The binder covers a surface made of a helical stretch, the strand beside it and neighbouring loops on the target, a DUF503 domain-containing protein from a Syntrophomonadaceae bacterium. It is an antibody Fv with a heavy chain (HC) and a light chain (LC). The structures and binding effects described here are all predictions from computation, not measurements.

Target sequence: MFVAYGKAEIYLPYSQSLKDKRMLVKGVIDRLRKRFSISVAEIDCHELRQRSIIGFSLVSHQNRDLENFLHVIEETLYFYSDQMEITSFHYEINDVFTP

Starting design: VH: DVQLQESGPSLVKPSQTLSLTCSVTGDSVTVQVLSWIRKFPGNRLEYMGYVLSTGYTYYNPSLKSRISITRDTSKNQYYLDLNSVTTEDTATYYCANNFLRYWGQGTLVTVSA VL: DIVLTQSPATLSVTPGNSVSLSCRASQSISNSLHWYQQKSHESPRLLIKAASNLESGIPSRFSGSGSGTDFTLSINSVETEDFGMYFCQQNYERLLTFGGGTKLEIK

Folding the sequences together gives this model.
Amino acid sequence: MFVAYGKAEIYLPYSQSLKDKRMLVKGVIDRLRKRFSISVAEIDCHELRQRSIIGFSLVSHQNRDLENFLHVIEETLYFYSDQMEITSFHYEINDVFTP
Amino acid sequence: DVQLQESGPSLVKPSQTLSLTCSVTGDSVTVQVLSWIRKFPGNRLEYMGYVLSTGYTYYNPSLKSRISITRDTSKNQYYLDLNSVTTEDTATYYCANNFLRYWGQGTLVTVSA
Amino acid sequence: DIVLTQSPATLSVTPGNSVSLSCRASQSISNSLHWYQQKSHESPRLLIKAASNLESGIPSRFSGSGSGTDFTLSINSVETEDFGMYFCQQNYERLLTFGGGTKLEIK
Repeated sequence: MFVAYGKAEIYLPYSQSLKDKRMLVKGVIDRLRKRFSISVAEIDCHELRQRSIIGFSLVSHQNRDLENFLHVIEETLYFYSDQMEITSFHYEINDVFTP
Repeated sequence: DVQLQESGPSLVKPSQTLSLTCSVTGDSVTVQVLSWIRKFPGNRLEYMGYVLSTGYTYYNPSLKSRISITRDTSKNQYYLDLNSVTTEDTATYYCANNFLRYWGQGTLVTVSA
Repeated sequence: DIVLTQSPATLSVTPGNSVSLSCRASQSISNSLHWYQQKSHESPRLLIKAASNLESGIPSRFSGSGSGTDFTLSINSVETEDFGMYFCQQNYERLLTFGGGTKLEIK
């Protein structure tokens, strides 16, 4: 079984409040959930009005499926809004449950 | 701060491959998308394509058969190859990151016999 | 392709006067239009993102407005350092395109 997991760091230079940040972050999380069978959430920077860290994970029986999903996830993040920037995108793919 | 610097030959002969390197220094953790853009004589700008941190690429359809954008993450270097050049490929070539927020200084490449 | 048409091609202005630069898109691009300045022998500099968001470090005399197909960059009380080329750029689609530019020059 292959598992992909990672995180994206997001900068929101025009956000004026935590409410504004949370609306954008919720929107992109909802967009990712709509496009993928994904576990995704904000995992850090919850109280920062201009930063967020989103974590995600996916499983597949093929490594290639996860590679394809990861670049579509990254592209989705980059094009979601002009009011946010993706400042880092890190991931790993592991073959798990093999003795 | 992030600094981008293009490098490569300033003169290329027709039918050869134009090969450029973009070197990224400074806060390299912020560079996850690298784009190539060129500016023709007469100030027309053309977007050439990008490479994502996953290695996925997008190319301008007008260049798709001739262009390759690659990267070496261990060196923080990004590469542009443009095949079968003509004099119409003479331009100043820029790399830019973070959706064209930060640009390199540009390098003029002349295609001439 | 989304075509961006900038007008005028050249704008002559006396320092201290105000100007407006136009960018028109061939289709609606919502607010996905950005403005750049490029001076001679320099790389482009981002001024305005998403039609109206002024970038950090850019003087407040610069402002942007518009949505859909018609966009305006305004410079209130032009200074001598403002002369150069101005480009609009869209990222509504993956194929990014630029306007032909407006040259701002001293009258």

Numbering runs sequentially along each chain. Binder residues carry HC or LC, and unmarked residues belong to the target. At the start, the HC meets the helix around E74, E75, Y78 and F79 and reaches E85 on the strand, while the LC faces the loop residues Y14 and D82. Each mutant is built on the running best and compared with it.

What happens with HC S53→N in CDR-H2 and HC N98→S in CDR-H3?

Result: The pair is predicted to be deleterious. HC N53 keeps the backbone hydrogen bond to E74, but its side chain bonds to the F89 backbone, where serine's bonded to E74. HC S98 bonds to E85 as asparagine did. These modest changes do not show which swap is responsible. The starting design remains the running best.

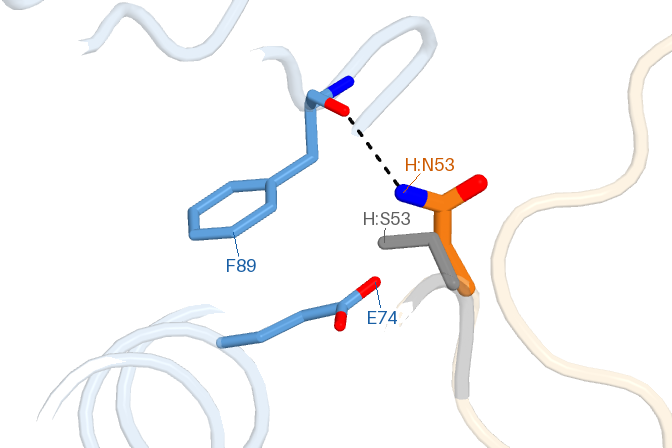
HC S53→N beside E74 and F89, with the old side chain in gray, the new one in orange and target residues in blue. Only one of the repeated predictions is pictured each time, with dashes for its possible hydrogen bonds; the text goes by what most predictions agree on, which may be fewer bonds.

How does HC R101→K, in CDR-H3, compare?

Result: This swap is predicted to be neutral and is not kept. Arginine forms a salt bridge with E85, whereas lysine makes no lasting contact with the target, and HC N98 also loses its hydrogen bond to E85. However, LC K49 picks up a salt bridge to that glutamate, which may compensate.

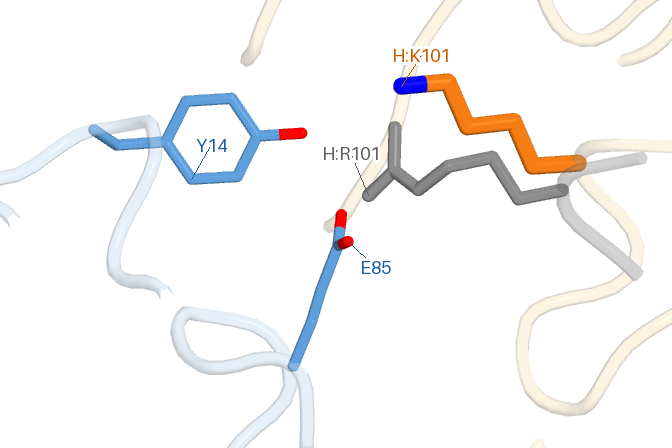
HC R101→K with Y14 and E85.

What does HC N98→M do in the same loop?

Result: Methionine is predicted to be beneficial, and the mutant becomes the running best. The asparagine's hydrogen bond to E85 gives way to packing against Y78 and F79. HC F99 also reaches I86, HC L52 reaches H71, and LC K49 forms a salt bridge with E85. A flexible nonpolar side chain probably suits the aromatic rings, while E85 finds polar partners elsewhere.

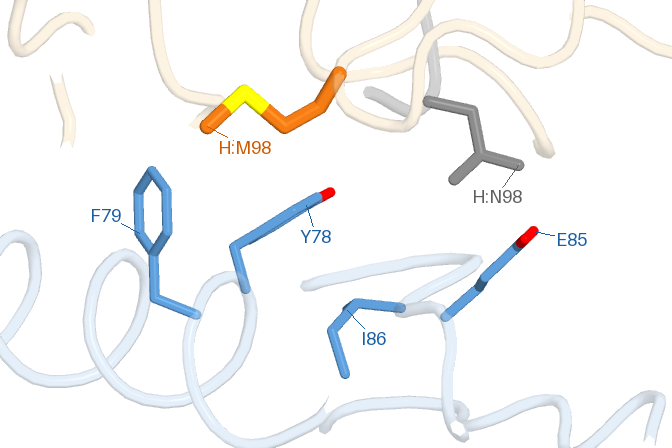
HC N98→M among Y78, F79, E85 and I86.

What comes of shortening neighbouring CDR-H1 residues with HC Q32→N and HC V33→A?

Result: Together they are predicted to be beneficial, and both are carried forward. HC N32 still lies against S88, though it lacks glutamine's hydrogen bond to the F89 backbone. HC A33 touches Y78 as valine did, and HC L52 shifts its packing from H71 to Y78. Less bulk may let the loops settle around that tyrosine, but this mutant cannot apportion the credit.

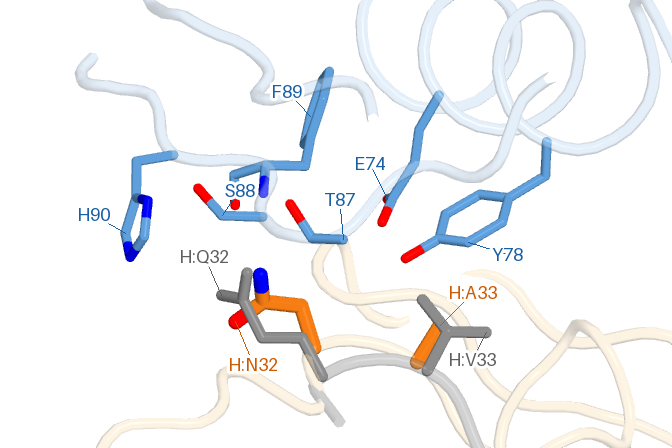
HC Q32→N and HC V33→A near Y78, T87, S88 and F89.

How does the design respond to HC F99→M in CDR-H3 with LC N53→Y in CDR-L2?

Result: The combination is predicted to be beneficial and takes over as the running best. HC F99 lay against Y78, E85 and I86, whereas methionine concentrates on Y78 and F79. LC Y53 keeps asparagine's contact with Y14 and extends to Q83, which it both touches and hydrogen-bonds. E85 gains a hydrogen bond from HC N97 and loses its salt bridge with LC K49. Either the fit on the aromatic patch or the wider loop coverage could account for the gain.

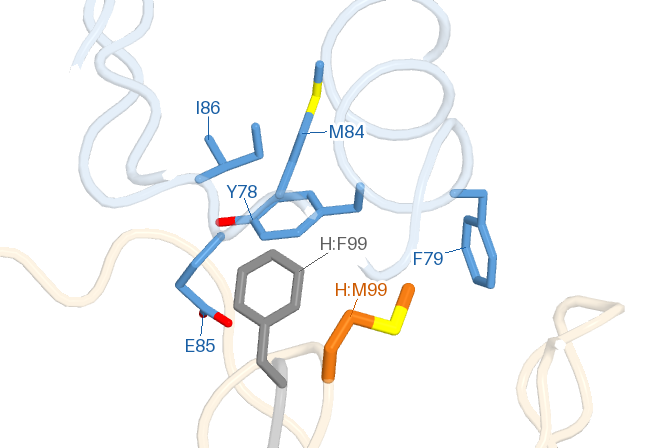
HC F99→M with Y78, F79, E85 and I86.

What about LC S32→N in CDR-L1 together with LC N91→V in CDR-L3?

Result: These swaps are predicted to be strongly deleterious and are dropped. Both original residues hydrogen-bond to D82. Afterwards LC N32 only grazes it, and LC V91 presses a nonpolar side chain against it. LC H34 gains a hydrogen bond to D82, but HC N97 loses its bond to E85. A covered carboxylate needs polar partners to replace water, so the histidine is probably insufficient compensation.

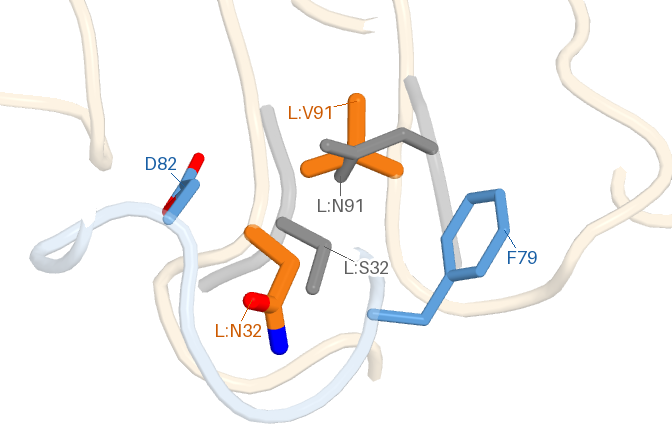
LC N91→V and LC S32→N beside F79 and D82.

What does HC A33→V do on its own?

Result: Restoring valine is predicted to be deleterious, so alanine stays. Either residue touches Y78, but with valine HC N32 no longer rests against S88. The branched side chain may push CDR-H1 slightly away from the target. This suggests that alanine contributed to the earlier gain in this loop.

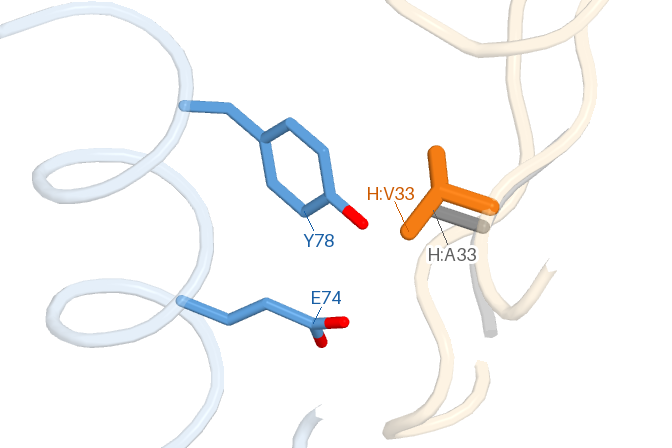
HC A33→V next to E74 and Y78.

How do HC Y56→F in CDR-H2 and LC N91→L fare?

Result: A strongly deleterious effect is predicted, and neither is kept. HC F56 lies against H71 just as tyrosine did. LC L91 gives up the hydrogen bond to D82 and leans on F79. Also lost are the HC N97 bond to E85, the LC Y53 bond to Q83 and the LC K49 contact with D82. Removing a polar partner of D82 is the likelier cause, although the swaps are not tested separately.

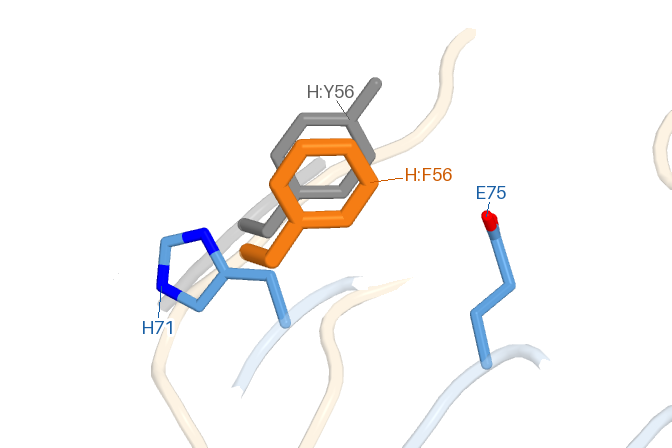
HC Y56→F with H71 and E75.

What is the effect of adding charges through HC N32→D and LC S32→R?

Result: Overall, this mutant is predicted to be neutral, and the running best stands. HC D32 only brushes Y78, T87 and S88, where asparagine rested against S88. LC R32 replaces serine's hydrogen bond to D82 with a salt bridge and also bonds to the F79 backbone, while LC A50 comes against D82. Arginine seems chemically suited to the aspartate, but any gain could be offset by the looser HC contact.

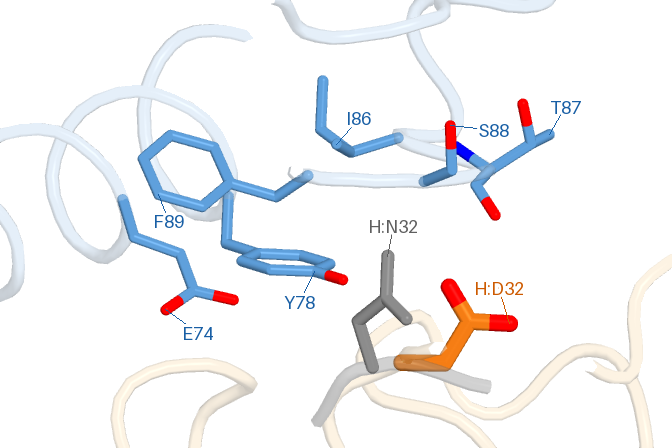
HC N32→D near Y78, T87 and S88.

What does HC R101→K do in the current running best?

Result: Here the swap is predicted to be deleterious, so arginine is retained. Lysine preserves the salt bridge with E85, but HC N97 loses its hydrogen bond to that residue, and the acidic LC E55 ends up close to it. Like-charge repulsion may contribute. LC K49 gains no salt bridge this time, which could explain the difference from the earlier neutral outcome.

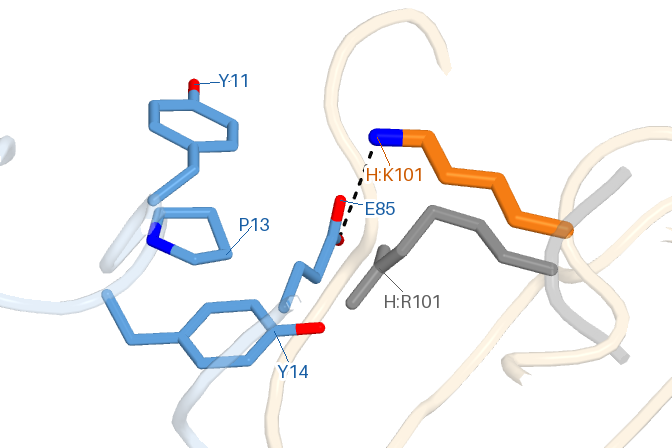
HC R101→K with P13, Y14 and E85.

What happens when HC S53→A removes a hydroxyl?

Result: The change is predicted to be neutral, and serine stays. Alanine loses the side-chain hydrogen bond to E74, keeps the backbone one and gains contact with F89. The hydroxyl appears dispensable, perhaps because the new packing makes up for it.

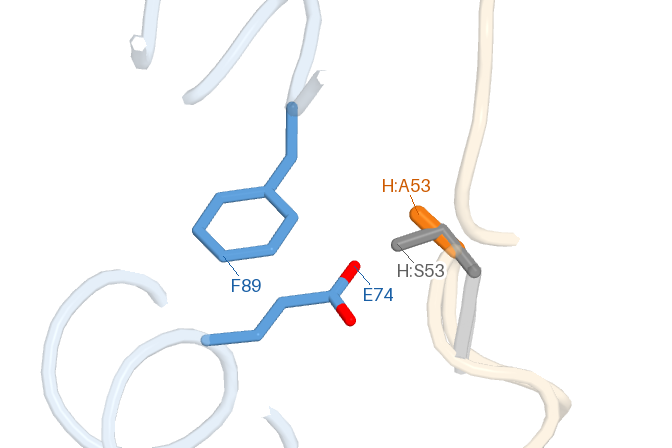
HC S53→A between E74 and F89.

How does HC T54→N in CDR-H2 combine with LC R94→K in CDR-L3?

Result: The two are predicted to be deleterious together and are set aside. HC T54 nestles against L70, H71 and Y91 and bonds to E74 through its backbone. Asparagine retains only the Y91 contact and adds a hydrogen bond to the E67 backbone. LC K94 keeps the salt bridge with E75 but lacks arginine's contact with F79. Both swaps sacrifice packing, so either could be responsible.

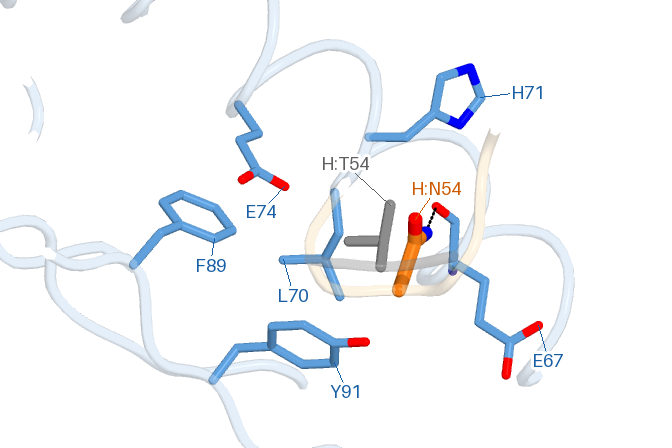
HC T54→N among E67, L70, H71, E74 and Y91.

What follows from LC S32→V with LC N91→Y?

Result: This pairing is predicted to be strongly deleterious and is discarded. Neither position hydrogen-bonds to D82 any longer: valine has no stable contact, and tyrosine merely lies against it. LC H34 and LC K49 lose touch with D82, and HC N97 loses its bond to E85. A new LC A50 contact with D82 and an HC N32 bond to the T87 backbone evidently fall short. Again, the aspartate seems to need polar partners.

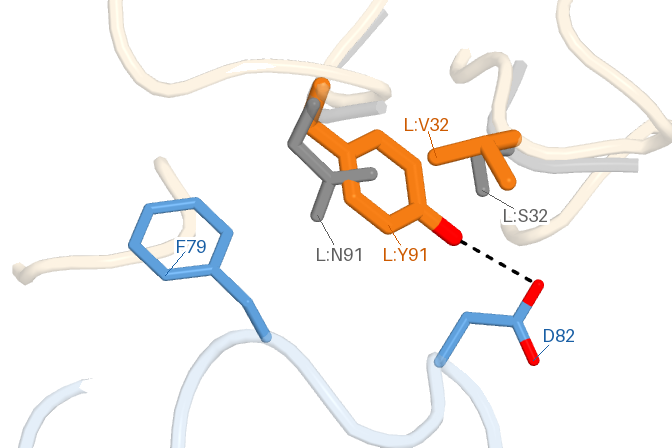
LC N91→Y and LC S32→V with F79 and D82.

What about the framework swap LC K49→Y alongside LC E93→Q in CDR-L3?

Result: The mutant is predicted to be strongly deleterious, leaving the running best in place. Tyrosine touches Y14 and D82 as lysine did, and LC residue 93 only skims F79 in either form. Elsewhere, LC S32 loses its hydrogen bond to D82 and LC R94 its contact with F79. Removing a positive charge near D82 may matter, but the contacts do not fully explain so large an effect.

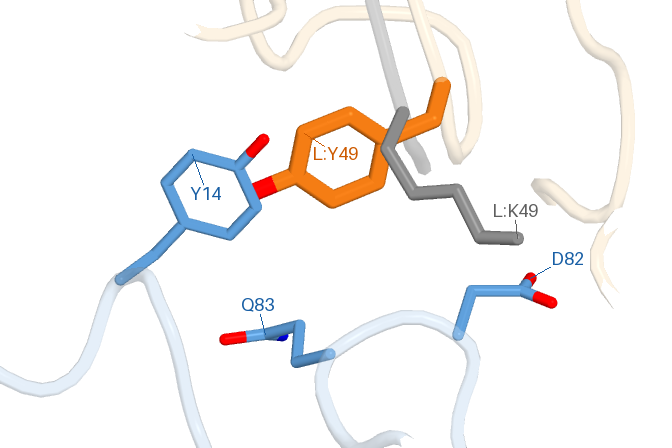
LC K49→Y beside Y14, D82 and Q83.

What does LC E55→P do in CDR-L2?

Result: Proline is predicted to be deleterious and is not adopted. Glutamate lies against Y14 and hydrogen-bonds to it, whereas proline hardly reaches it and has no polar side chain to offer. HC N97 also loses its bond to E85. The glutamate probably helps hold this edge of the interface in place.

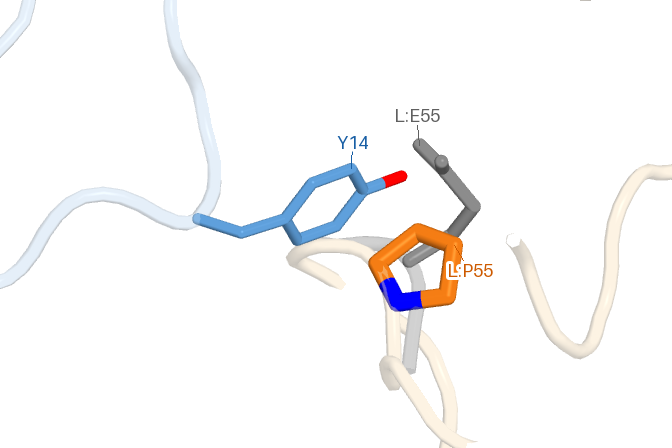
LC E55→P next to Y14.

The best design overall carries HC Q32→N, HC V33→A, HC N98→M, HC F99→M and LC N53→Y. Together these are predicted to be strongly beneficial relative to the start, and the modelled interface is a confident one.

Final design: VH: DVQLQESGPSLVKPSQTLSLTCSVTGDSVTVNALSWIRKFPGNRLEYMGYVLSTGYTYYNPSLKSRISITRDTSKNQYYLDLNSVTTEDTATYYCANMMLRYWGQGTLVTVSA VL: DIVLTQSPATLSVTPGNSVSLSCRASQSISNSLHWYQQKSHESPRLLIKAASYLESGIPSRFSGSGSGTDFTLSINSVETEDFGMYFCQQNYERLLTFGGGTKLEIK

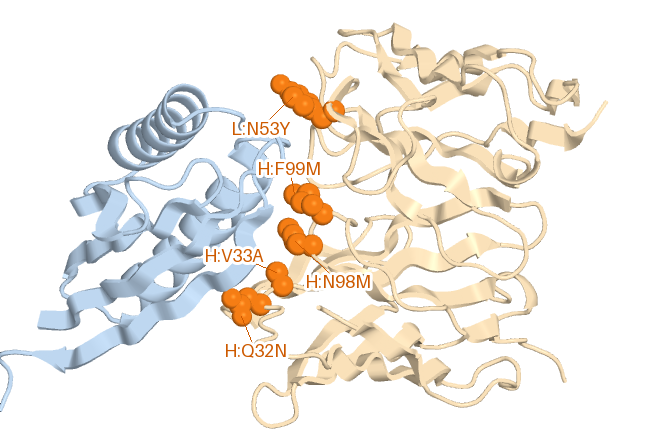
The whole final complex, with the target in pale blue, the binder in pale orange and side chains that differ from the start as orange spheres.

What does this target want from a binder?

The predictions favor flexible nonpolar side chains over Y78 and F79, with methionine at HC 98 the clearest case and HC M99 beside it. A small residue is preferred at HC 33. Around this patch, they favor polar partners for the acids: LC S32 and LC N91 for D82, HC N97 and HC R101 for E85, and HC Y50 and LC R94 for E75. CDR-H2 holds E74 through its backbone, with serine or alanine at HC 53 and a compact HC T54 against the helix. LC K49, LC Y53 and LC E55 cover Y14, and the tyrosine also reaches Q83.

The main thing to avoid is stripping D82 of its hydrogen-bond partners. Every strongly deleterious mutant loses the bond from LC S32, LC N91 or both, though each carries paired swaps. The predictions also disfavor valine at HC 33, proline at LC 55 and, in the final setting, lysine at HC 101.